Nanobody substitutions against a KTSC domain-containing protein from Alteribacter

Target sequence: MEMEFVQINDQQVKSLAYDDMNQQLHVRYQNGEYLVYYGVKKADYVALQGTADTAGFIDSKIALDYRSERMN

Starting nanobody, numbered sequentially along the chain: QVQLVESGGGLVQAGGSLRLSCAASGATVEFYYMTWFRQAPGKEREFVAAVRRNTDYATYLPSVKGRFTISRDNAKNTVYLQMSSLKPEDTAVYYCGGMDFDGDGTGVQYIYWGQGTQVTVSS

A model of the two together, with the target as the first chain:
Amino acid sequence: MEMEFVQINDQQVKSLAYDDMNQQLHVRYQNGEYLVYYGVKKADYVALQGTADTAGFIDSKIALDYRSERMN
Amino acid sequence: QVQLVESGGGLVQAGGSLRLSCAASGATVEFYYMTWFRQAPGKEREFVAAVRRNTDYATYLPSVKGRFTISRDNAKNTVYLQMSSLKPEDTAVYYCGGMDFDGDGTGVQYIYWGQGTQVTVSS
């Protein structure tokens, strides 16, 4: 099953993908960084999709509540 | 062993200013992500501000945006919170947090927290 990245209109975040099966949020930044957040609840991903400030939502709601890994 | 130590808290009158500092000790690790949060008695923890290493983008709690400024000095592994136009509702214990990743390409997250510094704003 391929996970598809959705392009984001944000100055810091380039694209997002959510692996619903594994509850993983993939974040690709405009500067080339790629992070994966683990155990991200679907409700938090849905809220992230609805925000006007994607980078701000990640920094304020996701980054400290979920374990992450830098892929590059 | 890395420790985060906050300083700069105190009692200030409404409309005043304070500068909080959060310094890392024990390691030379440059944090990827640094943040401030606060907690008043009987309330849940509240995000205040954050900044990442590889961008000058800073995120703020809407009620403090324009009044507070987060900044960092990577050479000293220190983050600052400049608080201006303080209000009684800003009264809380302010905590800093820092997060970094291990290694050169596949990094496991490490999170560090400070012990907090009290800020009290009187009317």

All structures and binding effects here are computed predictions, not laboratory measurements.

What happens with tyrosine in place of Arg52 and serine in place of Thr59, both in the nanobody's CDR2?

Result: The pair is predicted to destabilize the complex greatly, leaving no reliable pose. In the starting design, which is the template, Arg52 contacts target Tyr29 and forms a salt bridge with target Asp59, while Thr59 hydrogen-bonds to that same aspartate. Tyrosine lacks the charge and serine has less packing surface, so either could be responsible.

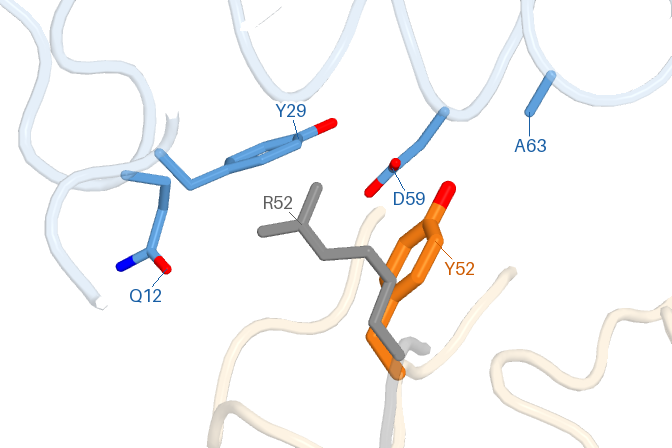
Tyrosine in place of Arg52, overlaid on the template's pose near target Tyr29 and Asp59, with the old side chain gray, the new one orange and target residues blue. The close-ups each come from a single predicted structure, whose polar contacts are dashed; only those that persist from model to model count as bonds in the text.

What about glutamine in place of Thr106, in CDR3?

Result: Predicted stability is essentially unchanged, and the template stays. Threonine only grazes target Glu69 and Arg70, and glutamine merely brushes Arg70.

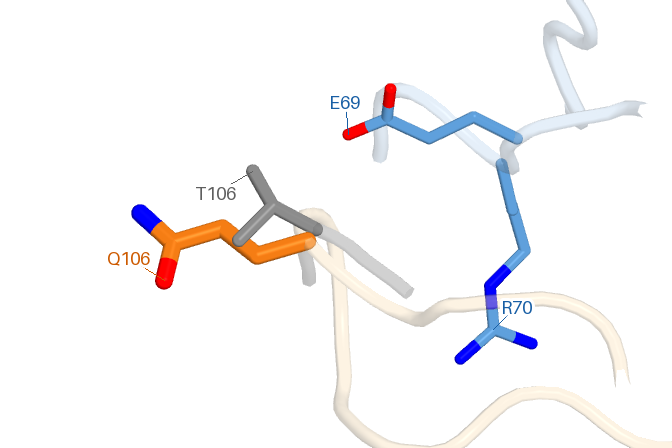
Glutamine in place of Thr106, with target Glu69 and Arg70.

How does tyrosine in place of Thr59 fare?

Result: A large destabilization is predicted, and the variant finds no dependable pose. Threonine fits against Gly56 and Asp59 of a target helix, where an aromatic ring is probably too bulky to preserve the packing and hydrogen bond.

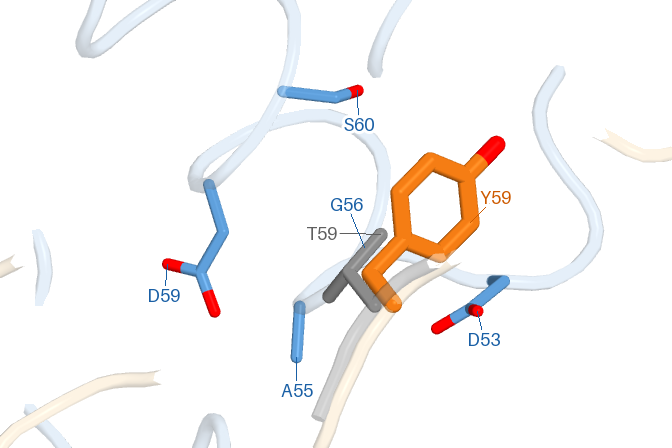
Tyrosine in place of Thr59, with target Ala55, Gly56, Asp59 and Ser60.

What does arginine in place of Tyr57 do in CDR2?

Result: It is predicted to destabilize the complex severely, and its placement is uncertain. Tyrosine lies against target Gln12 and Ala55 and hydrogen-bonds to target Asp53. A flexible, charged chain may be a poor replacement for that flat ring, even with an acid nearby.

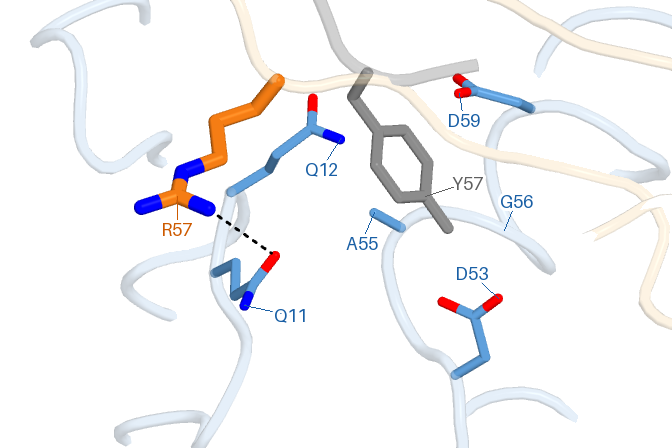
Arginine in place of Tyr57, with target Gln12, Asp53 and Ala55.

And asparagine in place of Thr55, in the same loop?

Result: This substitution is predicted to destabilize the complex and yields no trustworthy pose. Thr55 has only a glancing contact with target Gln12, so the contacts do not explain the loss.

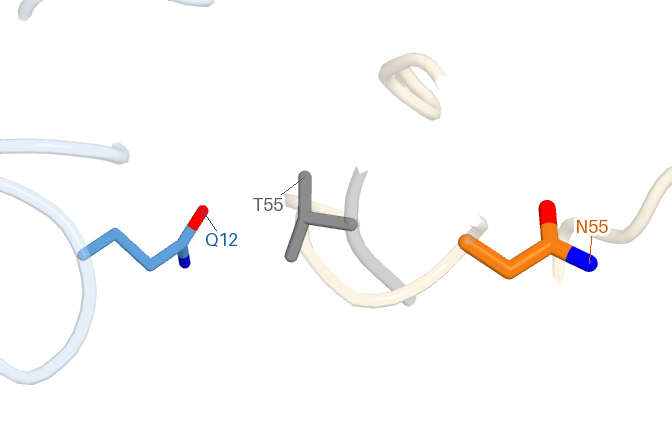
Asparagine in place of Thr55, with target Gln12.

What follows from isoleucine in place of Met99 and arginine in place of Thr106, both in CDR3?

Result: Together they are predicted to stabilize the complex, and this variant becomes the template. Met99 hardly reaches target Ser68, whereas Ile99 packs against target Leu64, as the nanobody's Ile111 now does too. Arg106 lightly contacts target Glu69, Arg70 and Met71. Better hydrophobic packing is a plausible cause, but neither substitution is tested alone.

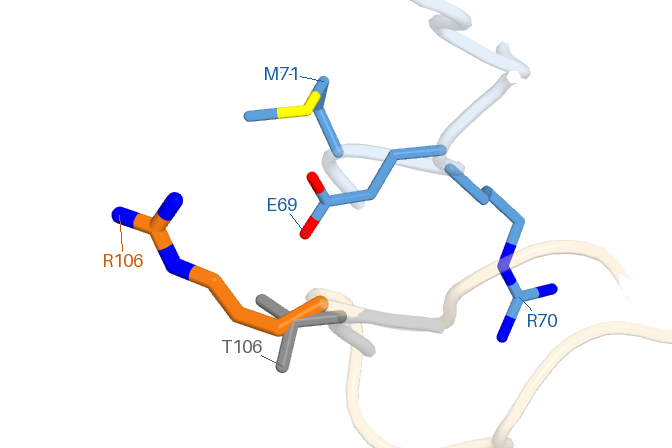
Arginine in place of Thr106, with target Glu69, Arg70 and Met71.

What about threonine in place of Asn54 in CDR2, with proline in place of Tyr110 in CDR3?

Result: The complex is predicted to be much less stable. Both residues at position 54 skim target Asn31, and neither at 110 holds a steady contact. Elsewhere, Val108 gains packing on target Tyr38 and Arg67, but Phe101 loses its packing on target Glu69 and Gln109 its hydrogen bond to target Ser68. The cost may therefore be indirect, through a rearranged CDR3.

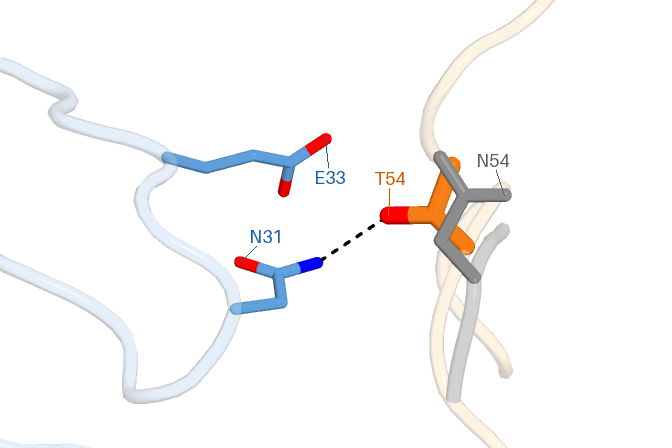
Threonine in place of Asn54, with target Asn31 and Glu33.

How do tyrosine in place of Ala50 in CDR2 and asparagine in place of Gln109 in CDR3 fare?

Result: They are predicted to destabilize the complex sharply, with no well-defined pose. Ala50 sits against target Asp59, and Gln109 bonds to target Ser68 through backbone and side chain. Tyrosine may crowd the helix, or the shorter asparagine may fall short of the strand.

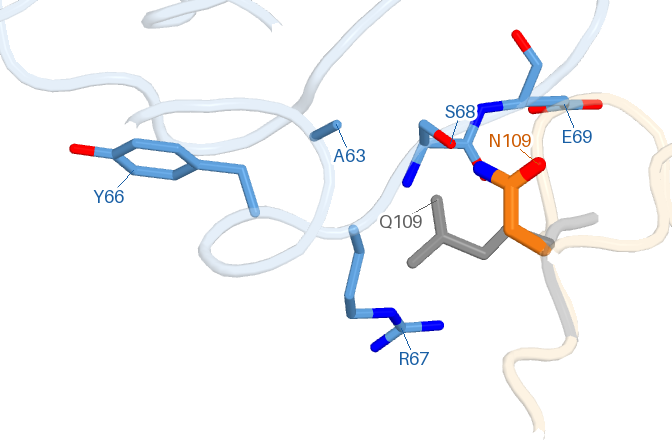
Asparagine in place of Gln109, overlaid on the template's pose near target Arg67, Ser68 and Glu69.

What does arginine in place of Val108 do in CDR3?

Result: It is predicted to leave stability about the same, and is not kept. Valine makes only faint contact with target Ser68 and Glu69. Arginine approaches the like-charged target Arg67, apparently at little net cost.

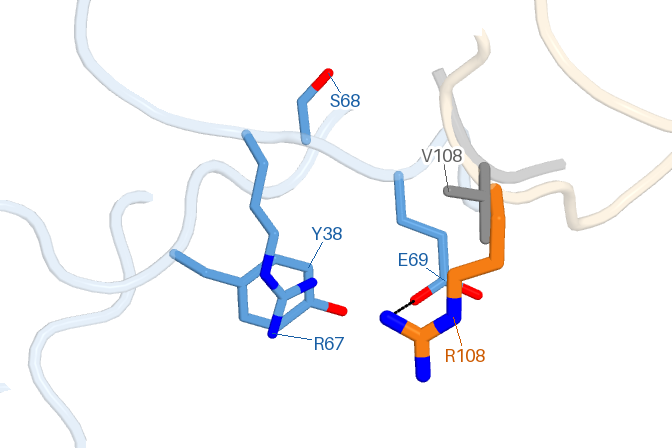
Arginine in place of Val108, with target Arg67, Ser68 and Glu69.

What happens in CDR3 with tyrosine in place of Asp104, serine in place of Gly107 and proline in place of Tyr110?

Result: The combination is predicted to stabilize the complex and becomes the template. Gly107 pairs with the backbone of target Arg70, whereas Ser107 bonds to the backbone of target Ser68 through both its own backbone and its hydroxyl. Position 104 stays peripheral, and Pro110 has no steady contact. Gln109 loses its hydrogen bond to target Ser68, and Tyr57 its packing on target Gln11. The new strand pairing may outweigh these losses, though the credit cannot be divided. Evidently Pro110 is tolerated in this setting.

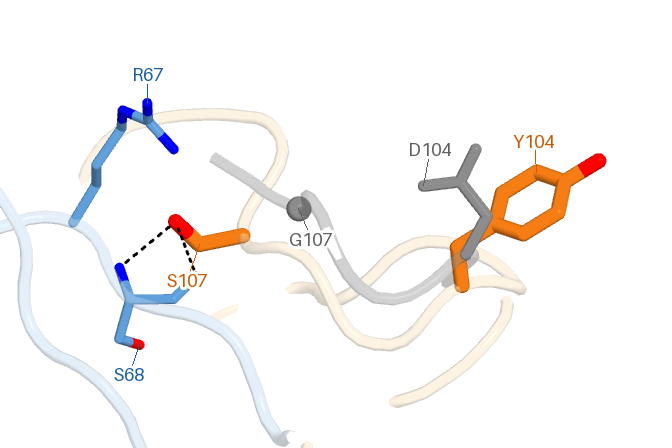
Serine in place of Gly107 and tyrosine in place of Asp104, with the earlier binder overlaid on the variant's pose near target Arg67 and Ser68.

What about tryptophan in place of Gly105, also in CDR3?

Result: The prediction is a large loss of stability, without a convincing pose. Gly105 now supplies a backbone hydrogen bond to target Arg70, which may depend on glycine's small size and conformational freedom.

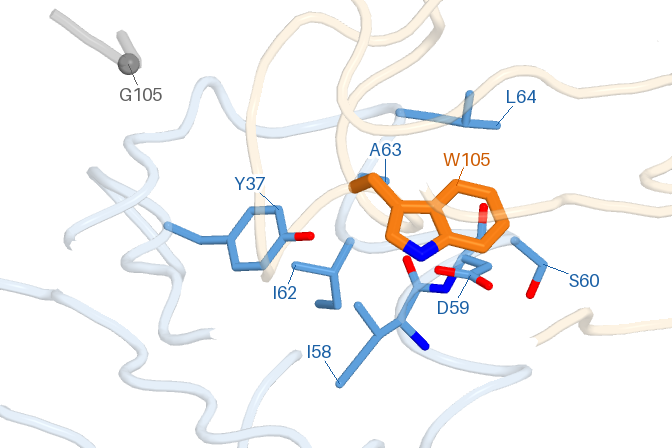
Tryptophan in place of Gly105, overlaid on the template's pose with target Tyr37, Asp59, Ala63 and Leu64.

How do phenylalanine in place of Tyr32 in CDR1 and leucine in place of Ile99 fare?

Result: This variant is predicted to destabilize the complex heavily and cannot be placed reliably. Tyr32 packs against target Glu33 and Leu35 and hydrogen-bonds to the glutamate, while Ile99 by now only brushes target Ala63. The missing hydroxyl is a likely cause, although leucine could also disturb CDR3.

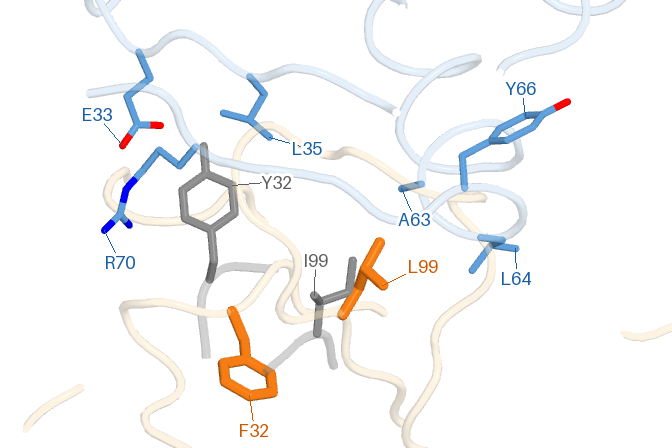
Phenylalanine in place of Tyr32 and leucine in place of Ile99, overlaid on the template's pose near target Glu33, Leu35 and Ala63.

What follows from histidine in place of Tyr33 in CDR1, glycine in place of Ala50 and isoleucine in place of Tyr57?

Result: Predicted stability falls steeply. Tyr33 covers target Asp59 and Ala63, whereas histidine bonds to and packs on Asp59 alone. Gly50 gives up most of alanine's contact with that aspartate, and Arg52 loses a hydrogen bond to target Tyr37. Ile57 does engage target Gln11 and Gln12, so thinner packing on the helix may be the main cost.

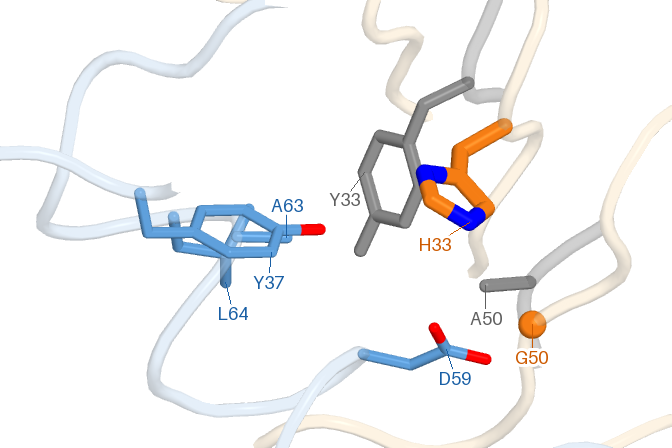
Histidine in place of Tyr33 and glycine in place of Ala50, with target Tyr37, Asp59 and Ala63.

And methionine in place of Tyr33?

Result: This substitution is predicted to stabilize the complex and is carried into the template. Methionine gives up tyrosine's hydrogen bond to the backbone of target Asp59 but still packs on Asp59 and Ala63. Tyr57, Phe101 and Pro110 gain packing on target Gln11, Ser68 and Leu64, respectively. The flexible side chain may let the surrounding loops settle closer.

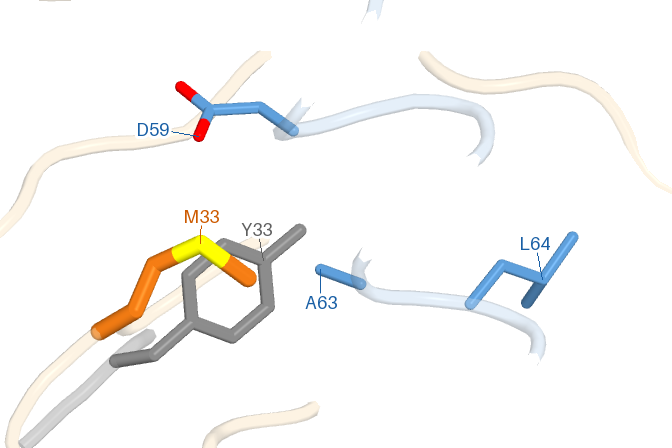
Methionine in place of Tyr33, with target Asp59, Ala63 and Leu64.

What about histidine in place of Tyr32, glycine in place of Ser107 and isoleucine in place of Pro110?

Result: These are predicted to destabilize the complex, and the pose shifts. His32 keeps little of tyrosine's hold on target Glu33 and Leu35, Gly107 pairs with target Arg70 instead of Ser68, and Ile110 loses proline's packing on target Leu64, Asp65 and Tyr66. Met33, Phe47 and Ala50 also lose packing on the helix. New Tyr57 contacts with target Asp53, Ala55 and Gly56 apparently fail to compensate.

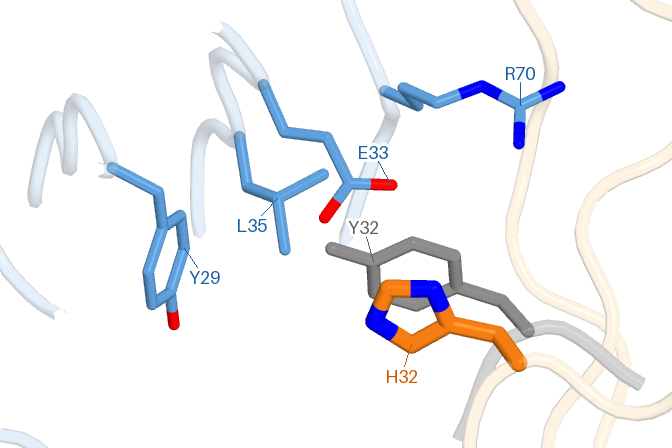
Histidine in place of Tyr32, with target Glu33 and Leu35.

What happens with isoleucine in place of Arg52, tyrosine in place of Arg53 in CDR2 and glutamate in place of Gln109?

Result: A major destabilization is predicted, with the pose unresolved. Arg53 and Gln109 make only marginal contacts in the template, so losing Arg52's salt bridge to target Asp59 is the leading suspect.

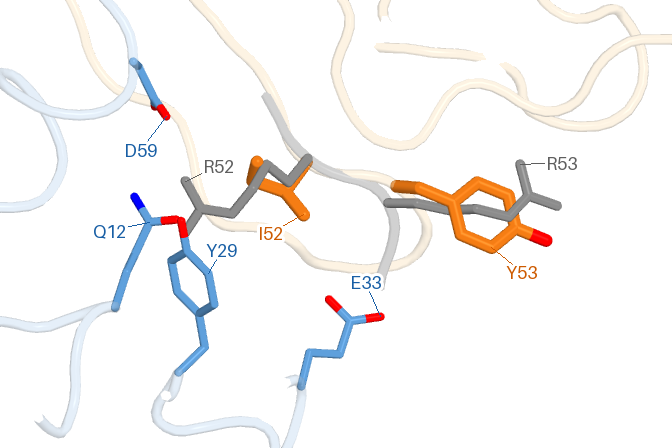
Isoleucine in place of Arg52 and tyrosine in place of Arg53, overlaid on the template's pose near target Tyr29, Glu33 and Asp59.

How do phenylalanine in place of Arg52, valine in place of Gln109 and glutamate in place of Pro110 fare?

Result: They are predicted to destabilize the complex greatly, and no credible pose emerges. Phenylalanine cannot form the salt bridge, and glutamate would put a negative charge where proline packs beside target Asp65. Every variant lacking Arg52 fares badly, though each carries other substitutions.

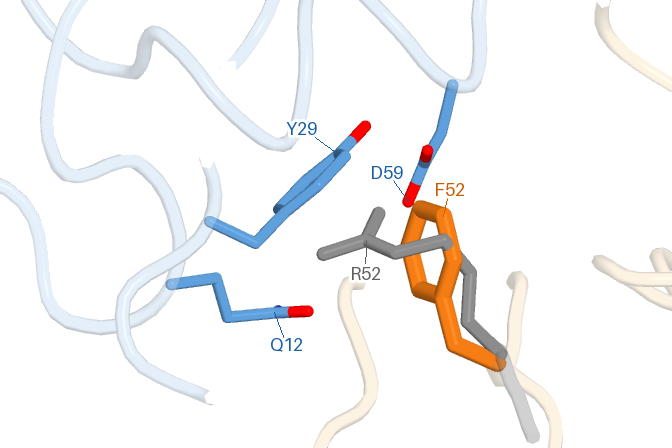
Phenylalanine in place of Arg52, overlaid on the template's pose near target Tyr29 and Asp59.

The best design carries Met33, Ile99, Tyr104, Arg106, Ser107 and Pro110, and is predicted to form a far more stable complex than the starting nanobody, with a confidently modelled interface.

Final sequence: QVQLVESGGGLVQAGGSLRLSCAASGATVEFYMMTWFRQAPGKEREFVAAVRRNTDYATYLPSVKGRFTISRDNAKNTVYLQMSSLKPEDTAVYYCGGIDFDGYGRSVQPIYWGQGTQVTVSS

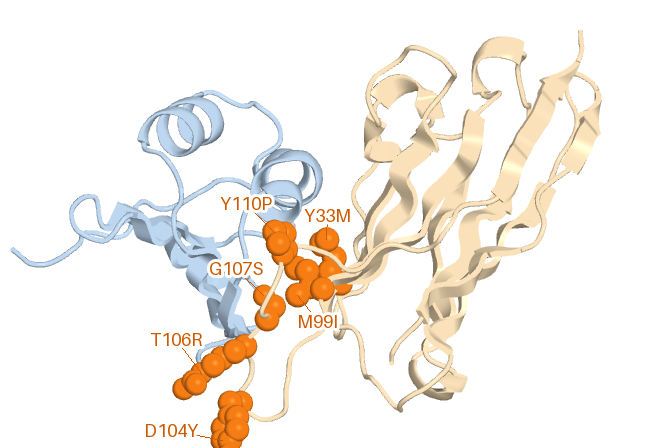
The final complex, with the target pale blue, the nanobody pale orange and side chains that differ from the start as orange spheres.

The predictions favor a close fit around target Asp59: arginine at nanobody position 52 for the salt bridge, small residues such as Ala50 and Thr59 against the helix, and methionine at 33 reaching target Ala63. On the flanks, they favor Tyr32 bonding to target Glu33 and Tyr57 lying against target Gln11 and Gln12. Target Leu64 takes nonpolar packing from Pro110 and the framework's Phe37 and Trp113.

Along the target strand from Ser68 to Arg70, the favored CDR3 offers backbone hydrogen bonds from Gly105 and Ser107, aromatic packing from Phe101, and Arg106, which forms a salt bridge with target Glu69 in the final model. The predictions argue against bulky rings at 59 and 105, arginine at 57, asparagine at 55, and combinations that remove Arg52 or Tyr32.